Client: The site on FabZ, the 3-hydroxyacyl-[acyl-carrier-protein] dehydratase of Chloroflexus aggregans, mixes leucines and prolines with charged side chains and exposed backbone. How does a binder cover the greasy parts without stranding polar groups away from water?

The target is: MLSIQEIMALIPHRYPFLLVDRIVELEPGVRAVGEKLVSANEPYFQGHFPGNPIMPGVLILEALAQTGAVAALSLPEHAGKLVLFAGIDGARFKRVVRPGDTLRLEVQLERMRRGIGKGQARATVADQLACEAELLFAVTDPTK

The starting 64-residue minibinder is: DKLEKKIKKQAKELLKEAAKRGFDYVKPERKVFNGKKMVFFAFGNKKDPFKRAAALMPVSQLKN

Predicted complex (target, then binder):
């Protein structure tokens, strides 16, 4: 299991935009499984929606992307780089996610081609599918 | 002993590459992850505590 401190070493995301609390499975460059504890205290619930807190589907996609970034950036050749979205394909949102839910975030990476990586992403709550998508991303060197 | 030497050698090699991105130290830590022996290499910069990077390698991939 990777703690939040180890995740913060692997990826550059920080509060209020760090959306993965722990990594429970990791094969560097291949696969990661993260967890996010969805809390009523998260700032986006103030506006989404007043009186009816629902995690935005796009933030579930972001949490999946950060989980995939842990898998990609844990490779030595990618240490210290950034992962940016290049695309999102086939996104589906199957269940509403609310405060009190635990998201299980699973990303399986495919081989990179021409600087673009691809990952198959699934988020579940209590073993029920909440979100799935194909994530396209670029690994970039911020010093260039 | 022998594993520790491999870890130190790998850490030194990784730091050479990470130094190009502004990191000036590395702290290796042994971990067991999914039943596999791994090494977590944490990179930092002594002058900038917010500059962080890391790599994770199976022990089986460390060079002699």
């Amino acid at each position: 299991m990777l703690s939040i401190q180890e995740i913060m070493a692997l990826i550059p995301h920080r509060y209020p935009f760090l959306l993965v609390d722990r990594i429970v499975e990791l094969e560097p460059g291949v696969r990661a499984v993260g967890e996010k504890l969805v809390s009523a205290n998260e700032p986006y619930f103030q506006g989404h929606f007043p009186g009816n807190p629902i995690m935005p589907g796009v933030l579930i996609l972001e949490a999946l992307a950060q989980t995939g970034a842990v898998a990609a950036l844990s490779l030595p050749e990618h240490a210290g780089k950034l992962v940016l979205f290049a695309g999102i394909d086939g996104a589906r949102f199957k269940r509403v996610v609310r405060p009190g839910d635990t998201l299980r975030l699973e990303v399986q990476l495919e081989r990179m081609r021409r600087g673009i990586g691809k990952g198959q992403a699934r988020a579940t709550v209590a073993d029920q599918l909440a979100c799935e998508a194909e994530l396209l991303f670029a690994v970039t060197d911020p010093t260039k | 002993d022998k594993l520790e030497k491999k870890i130190k050698k790998q850490a030194k090699e990784l730091l050479k590459e990470a130094a190009k991105r502004g990191f000036d130290y590395v702290k290796p830590e042994r971990k067991v992850f999914n039943g596999k022996k791994m090494v977590f290499f944490a990179f930092g910069n002594k002058k900038d505590p917010f500059k962080r990077a890391a790599a994770l390698m199976p022990v089986s991939q460390l060079k002699n």

Consultant: Every structure and binding effect here is a presumably sensible guess by a structure prediction model, not a measurement. At the start, A54 and L56 in the binder's third strand form backbone hydrogen bonds with target A9 and S74. Binder F33 and F40 cover patches around target L26 and L10, while binder K31 and R21 make salt bridges with target E6 and D141. Each variant is compared with the reference, meaning the best design so far.

Client: What happens with R52P and A54M?

Consultant: The variant ranks worse. In the reference, loop residue R52 rests against target A9, and A54 fits against target A9 and L10. The variant has no reliable placement, so its contacts are unknown. Proline may constrain the loop, or methionine may crowd the backbone pairing.

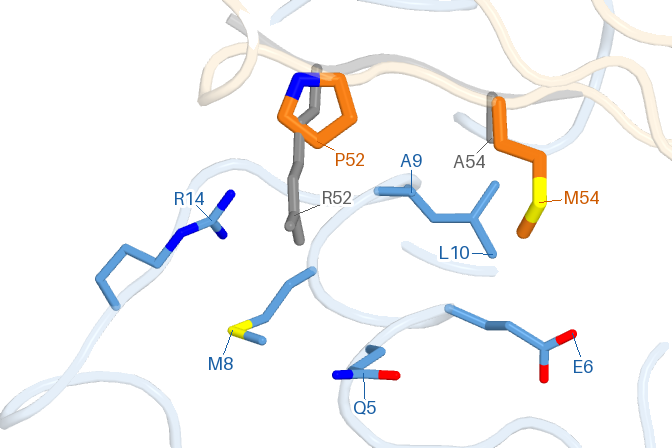
Binder swaps R52P and A54M near target A9, L10 and R14, with old side chains gray, new ones orange and target residues blue. Here and below, any dashes link polar atoms that lie close in one sampled model; the discussion ignores those that don't recur across predictions.

Client: And A55N, in the third strand?

Consultant: It ranks far worse. The methyl group of A55 lies against target P76, and with asparagine the binding arrangement becomes uncertain. A larger, polar amide plausibly suits that nonpolar ring poorly.

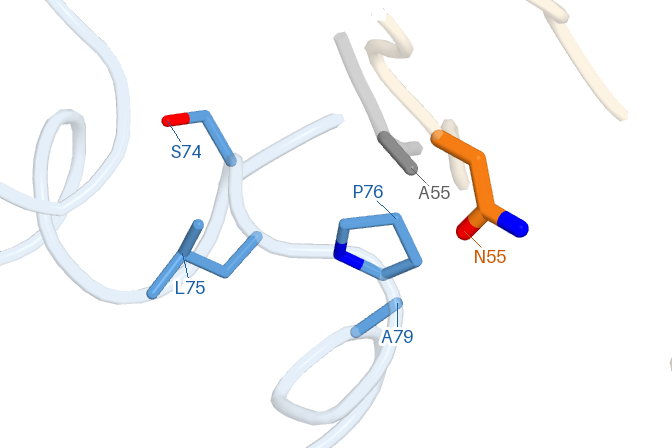
Binder A55N with target S74, L75, P76 and A79.

Client: What about A55I?

Consultant: That ranks worse. No dependable fit replaces alanine's contact with target P76. Since isoleucine is nonpolar, polarity alone cannot explain both losses, and lack of room seems likelier.

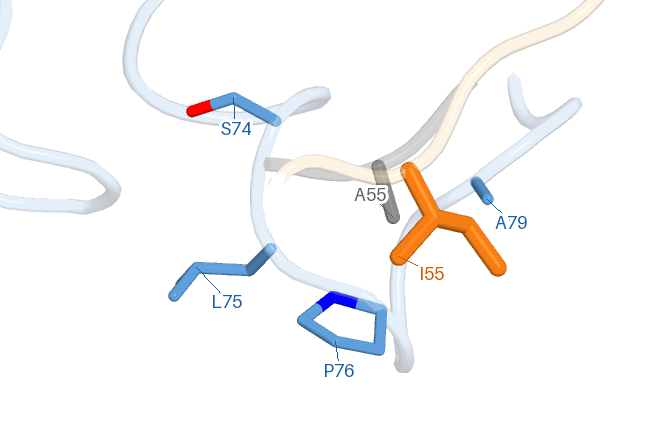
Binder A55I beside target S74, L75, P76 and A79.

Client: How do F33W and R52W fare together?

Consultant: They rank far worse. F33, in the first strand, originally spreads over target M1, L2 and I23 through L26, while R52 meets target A9. The prediction cannot settle where this variant sits. Either bulky indole could be responsible.

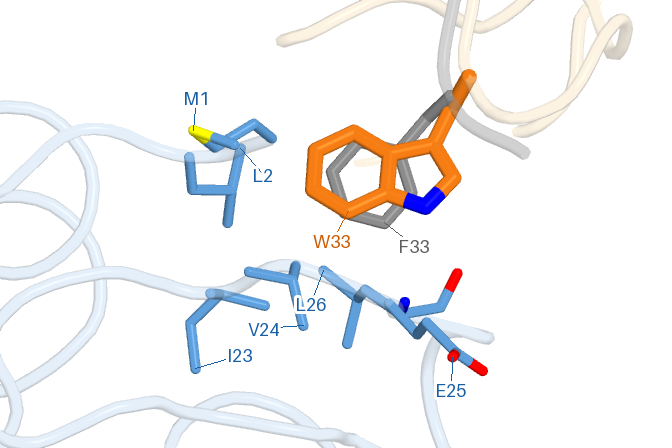
Binder F33W with target M1, L2 and I23 through L26.

Client: What of F43L with A55I?

Consultant: This pair ranks far worse. F43, in the second strand, only grazes target A79 in the reference, A55 meets target P76, and the new contacts cannot be trusted. The drop exceeds that for A55I alone, so F43L seems to add harm, perhaps through the binder's own packing.

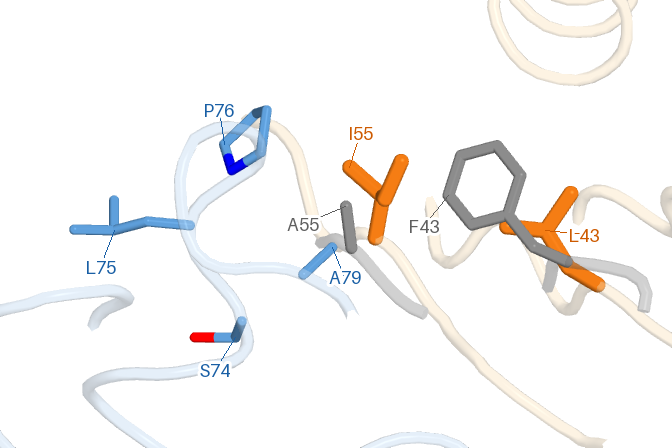
Binder F43L and A55I near target S74, L75, P76 and A79.

Client: And N34F with A53E?

Consultant: The result ranks worse. Loop residue N34 lightly brushes target V24 through L26, and third-strand A53 skims target A9, A79 and G80. The variant lacks a credible docking. Glutamate could be costly to bury there, but its effect cannot be separated from phenylalanine's.

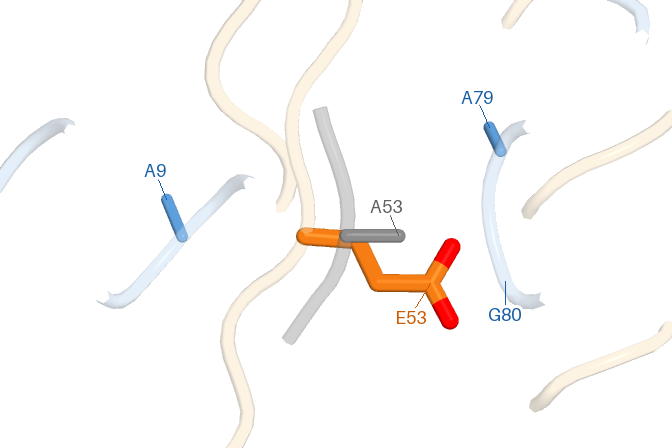
Binder A53E with target A9, A79 and G80.

Client: What do M38F and A54V give?

Consultant: A variant that ranks far worse. M38, in the second strand, normally touches target P28, and A54 pairs with the backbone of target A9. No clear complex emerges afterward. Branched valine may obstruct that close approach, or rigid phenylalanine may fit less well than flexible methionine.

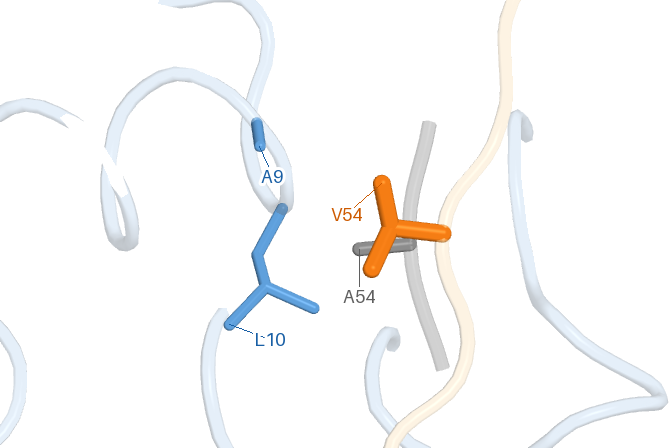
Binder A54V beside target A9 and L10.

Client: How about A55M alone?

Consultant: It ranks worse. Alanine's fit against target P76 again gives way to an uncertain placement. Polar, branched and flexible replacements all lose, and all are larger than alanine, which suggests a tight space.

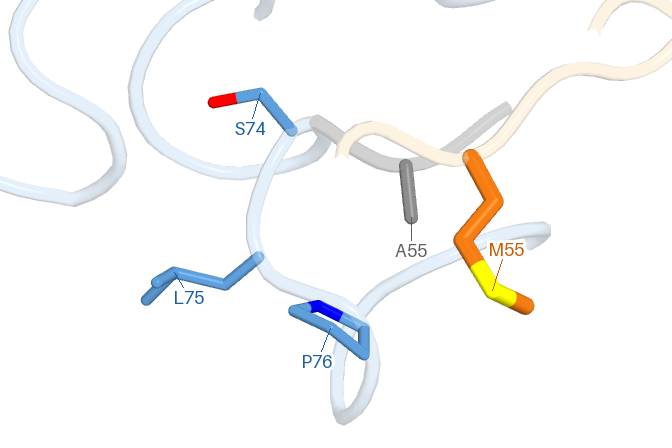
Binder A55M with target S74, L75 and P76.

Client: What comes of F23Y and L56M?

Consultant: They rank about the same, so the starting design remains the reference. In the loop, tyrosine makes lighter contact with target G80 than phenylalanine does. M56 keeps target L26 and the backbone bond to target S74 but loses target P28, and binder M57 leaves target P76. Those lost contacts appear to matter little here.

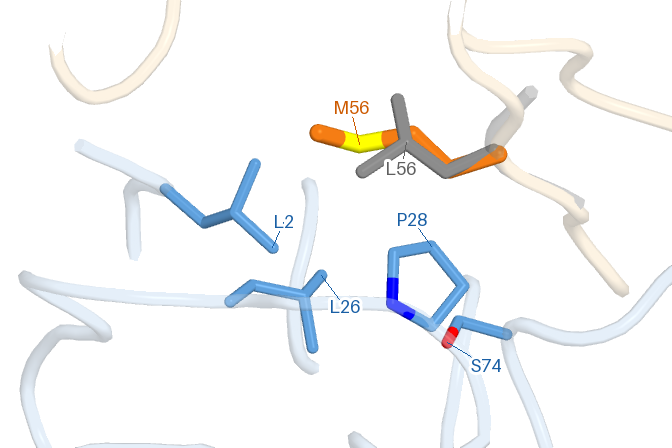
Binder L56M among target L2, L26, P28 and S74.

Client: And F33G?

Consultant: The ranking is essentially unchanged, and the swap is not kept. Phenylalanine's broad coverage shrinks to a faint touch on target M1, while binder F40 gains contact with target L2. That may compensate, or the ring at position 33 may contribute less than its footprint suggests.

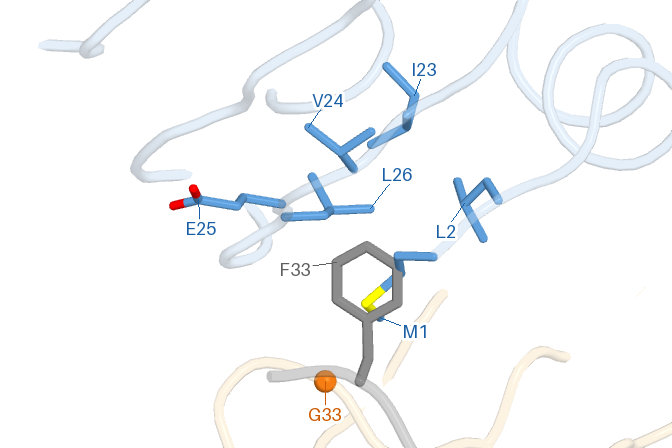
Binder F33G with target M1, L2 and I23 through L26.

Client: What about F33L with F40W?

Consultant: This variant ranks better and becomes the reference. L33 makes a compact contact with target L26. W40, in the second strand, keeps target E6 and L10 and also reaches target A9. Binder N34 gains a hydrogen bond to the backbone of target L26, although binder L56 loses touch with that residue. Binder E29 also no longer sits near the like charge of target E6. Wider aromatic coverage and less repulsion could both help, but neither swap can be credited alone.

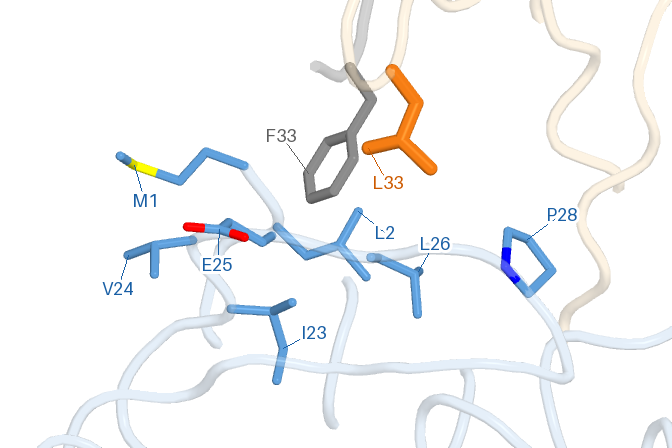
Binder F33L near target M1, L2, L26 and P28.

Client: How do F50D and Q61E compare with that?

Consultant: They rank better, and both carry forward. Each lies in a loop: position 50 only brushes target R14 before and after, and position 61 has no lasting target contact either way. Binder R52 gains contact with target M8. Added negative charge might suit the nearby arginines, but the contacts do not really explain the gain.

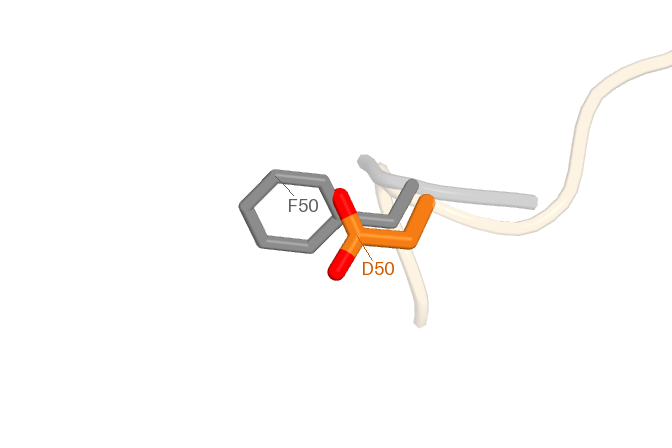
Binder F50D, with no target residue close enough to be drawn.

Client: What does L33R do?

Consultant: It ranks worse. In this reference, leucine nestles against target M1, L26 and P28, whereas arginine scarcely reaches target M1 and L2. Binder N34 loses its bond to target L26, and binder W40 loses target A9. Since glycine is tolerated in the starting design, the trouble may be a long, charged side chain unsettling its neighbors more than the lost packing itself.

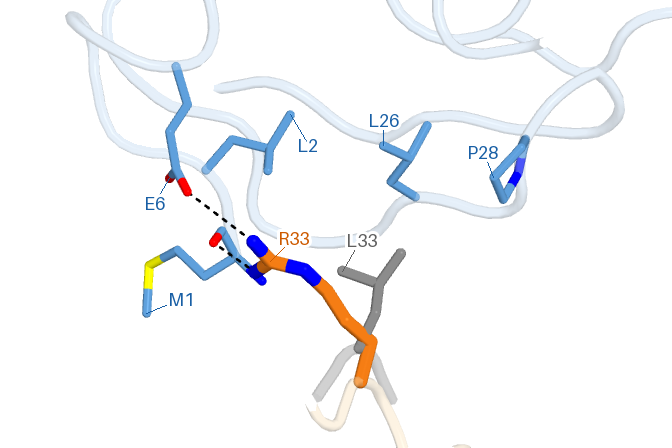
Binder L33R with target M1, L2, E6, L26 and P28.

Client: And W40L with A55M?

Consultant: Together they rank far worse. The reference has W40 across target E6, A9 and L10 and A55 against target P76, while the variant cannot be placed with any assurance. A55M already loses on its own in the starting design, so the cost of removing the indole is unclear.

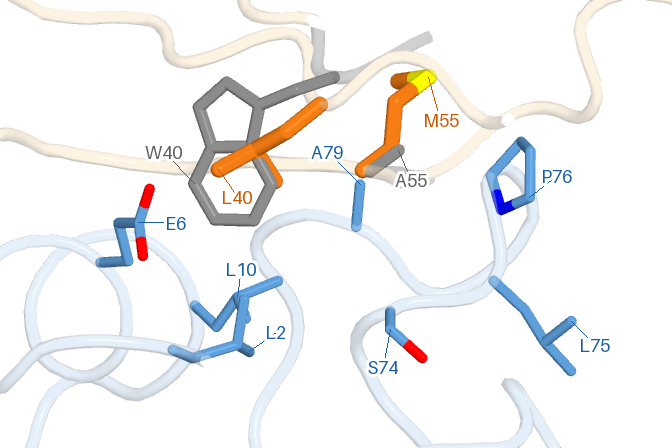
Binder W40L and A55M near target E6, L10, S74 and P76.

Client: Where do R21K and F23Y land?

Consultant: They rank worse. R21, in the first helix, hydrogen-bonds to the backbone of target A79, lies along target G80, K81 and T143, and pairs with target D141. Lysine keeps only the hydrogen bond, and Y23 loses target G80. Arginine's broad guanidinium may bridge partners that lysine cannot, though the swaps are not separated here.

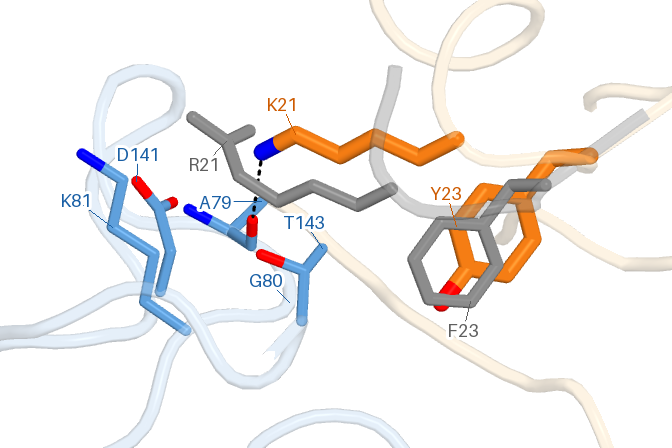
Binder R21K and F23Y with target A79, G80, K81, D141 and T143.

Client: What about L14N, in the same helix?

Consultant: It ranks better and joins the reference. Leucine only skims target P76 at this stage, whereas asparagine sits against it. Binder E17 gains contact with target E77, binder N34 shifts its hydrogen bond from the backbone of target L26 to that of V24, and binder R52 loses hydrogen bonds to target Q5. A small reseating of the binder is plausible, since the new amide shows no hydrogen bond to the target.

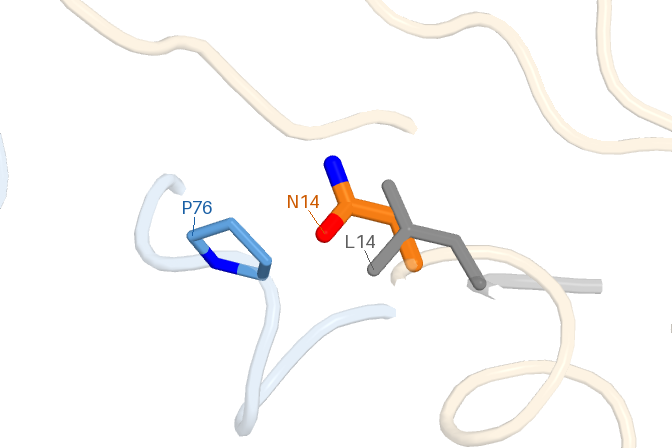
Binder L14N beside target P76.

Client: And R21L with F23M?

Consultant: That combination ranks worse. Leucine touches target G80, K81 and P142 but cannot reproduce arginine's bonds to target A79 and D141. M23 loses target G80, and binder E17 leaves target E77. As in the lysine variant, both the salt bridge and the contact from position 23 disappear, so either could matter.

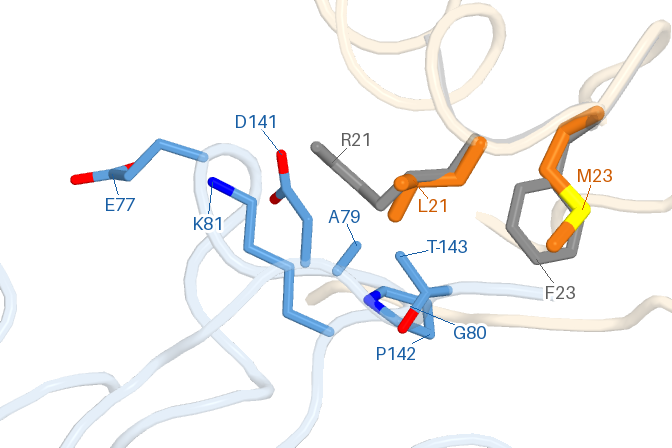
Binder R21L and F23M near target A79, G80, K81, D141 and P142.

Client: How do K20H and W40H turn out?

Consultant: The variant ranks far worse. In the first helix, position 20 trades a slight touch on target T143 for a hydrogen bond to target D141. H40, however, holds none of tryptophan's contacts with target E6, A9 and L10, and binder L56 shifts from target P28 to L10. The smaller, more polar ring at position 40 is a likely cause, though K20H may contribute.

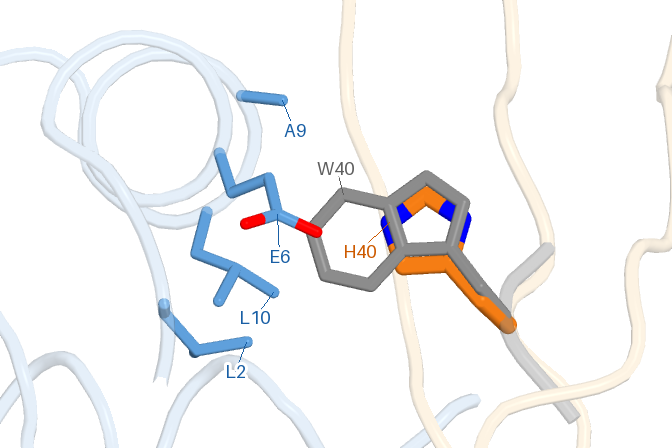
Binder W40H with target L2, E6, A9 and L10.

Client: What happens with L56I?

Consultant: It ranks about level, so leucine stays. Isoleucine retains the backbone bond to target S74 but gives up target L26 and P28. Binder M57 loses target P76, while binder N34 gains target E25. As with methionine, the backbone bond seems to matter more than the exact side-chain shape.

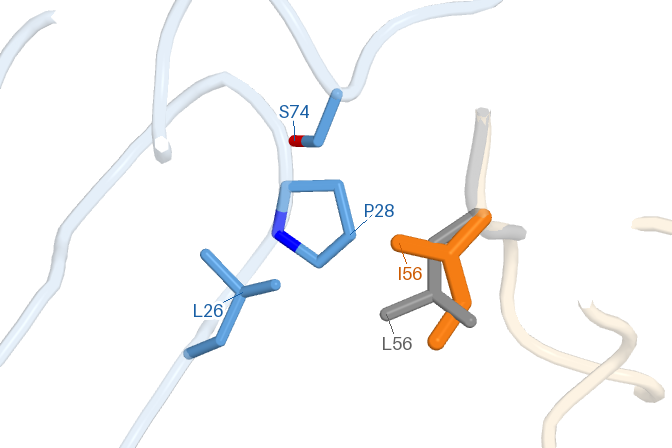
Binder L56I beside target L26, P28 and S74.

Client: Which design is best overall?

Consultant: The one carrying L14N, F33L, F40W, F50D and Q61E. It ranks far better than the start, and its interface is predicted with confidence.

Its sequence is: DKLEKKIKKQAKENLKEAAKRGFDYVKPERKVLNGKKMVWFAFGNKKDPDKRAAALMPVSELKN

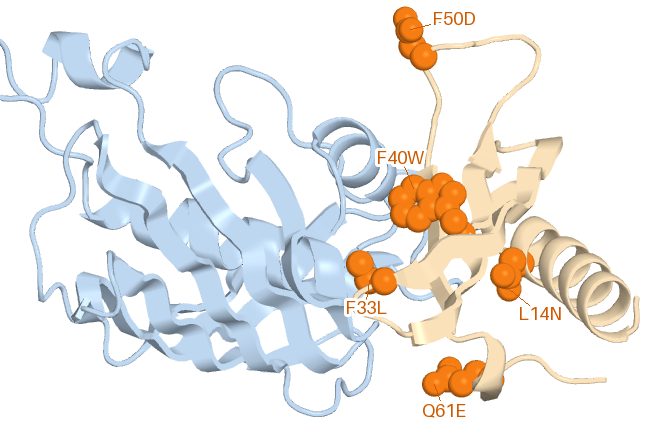
The whole final complex, with the target pale blue, the binder pale orange and side chains that differ from the start as orange spheres.

Client: So what does this target want from a binder?

Consultant: The predictions favor a closely seated third strand, with binder positions 54 and 56 bonding to the backbone of target A9 and S74. Alanine is preferred at 55, against target P76, and probably at 54, though that evidence comes from paired swaps. Position 56 accepts leucine, isoleucine or methionine.

Around that strand, they favor tryptophan at binder position 40, over target E6, A9 and L10, and arginine at 21, reaching target A79 and D141, with binder F23 alongside. These preferences also rest on paired swaps. Asparagine at binder position 14 helps by itself, and the acidic pair at 50 and 61 helps for unclear reasons. Position 33 needs no aromatic ring, and leucine serves well.

For predicted binding, avoid enlarging the binder's third-strand alanines or putting arginine at 33, and be wary of shrinking W40 or giving up the salt bridge from R21.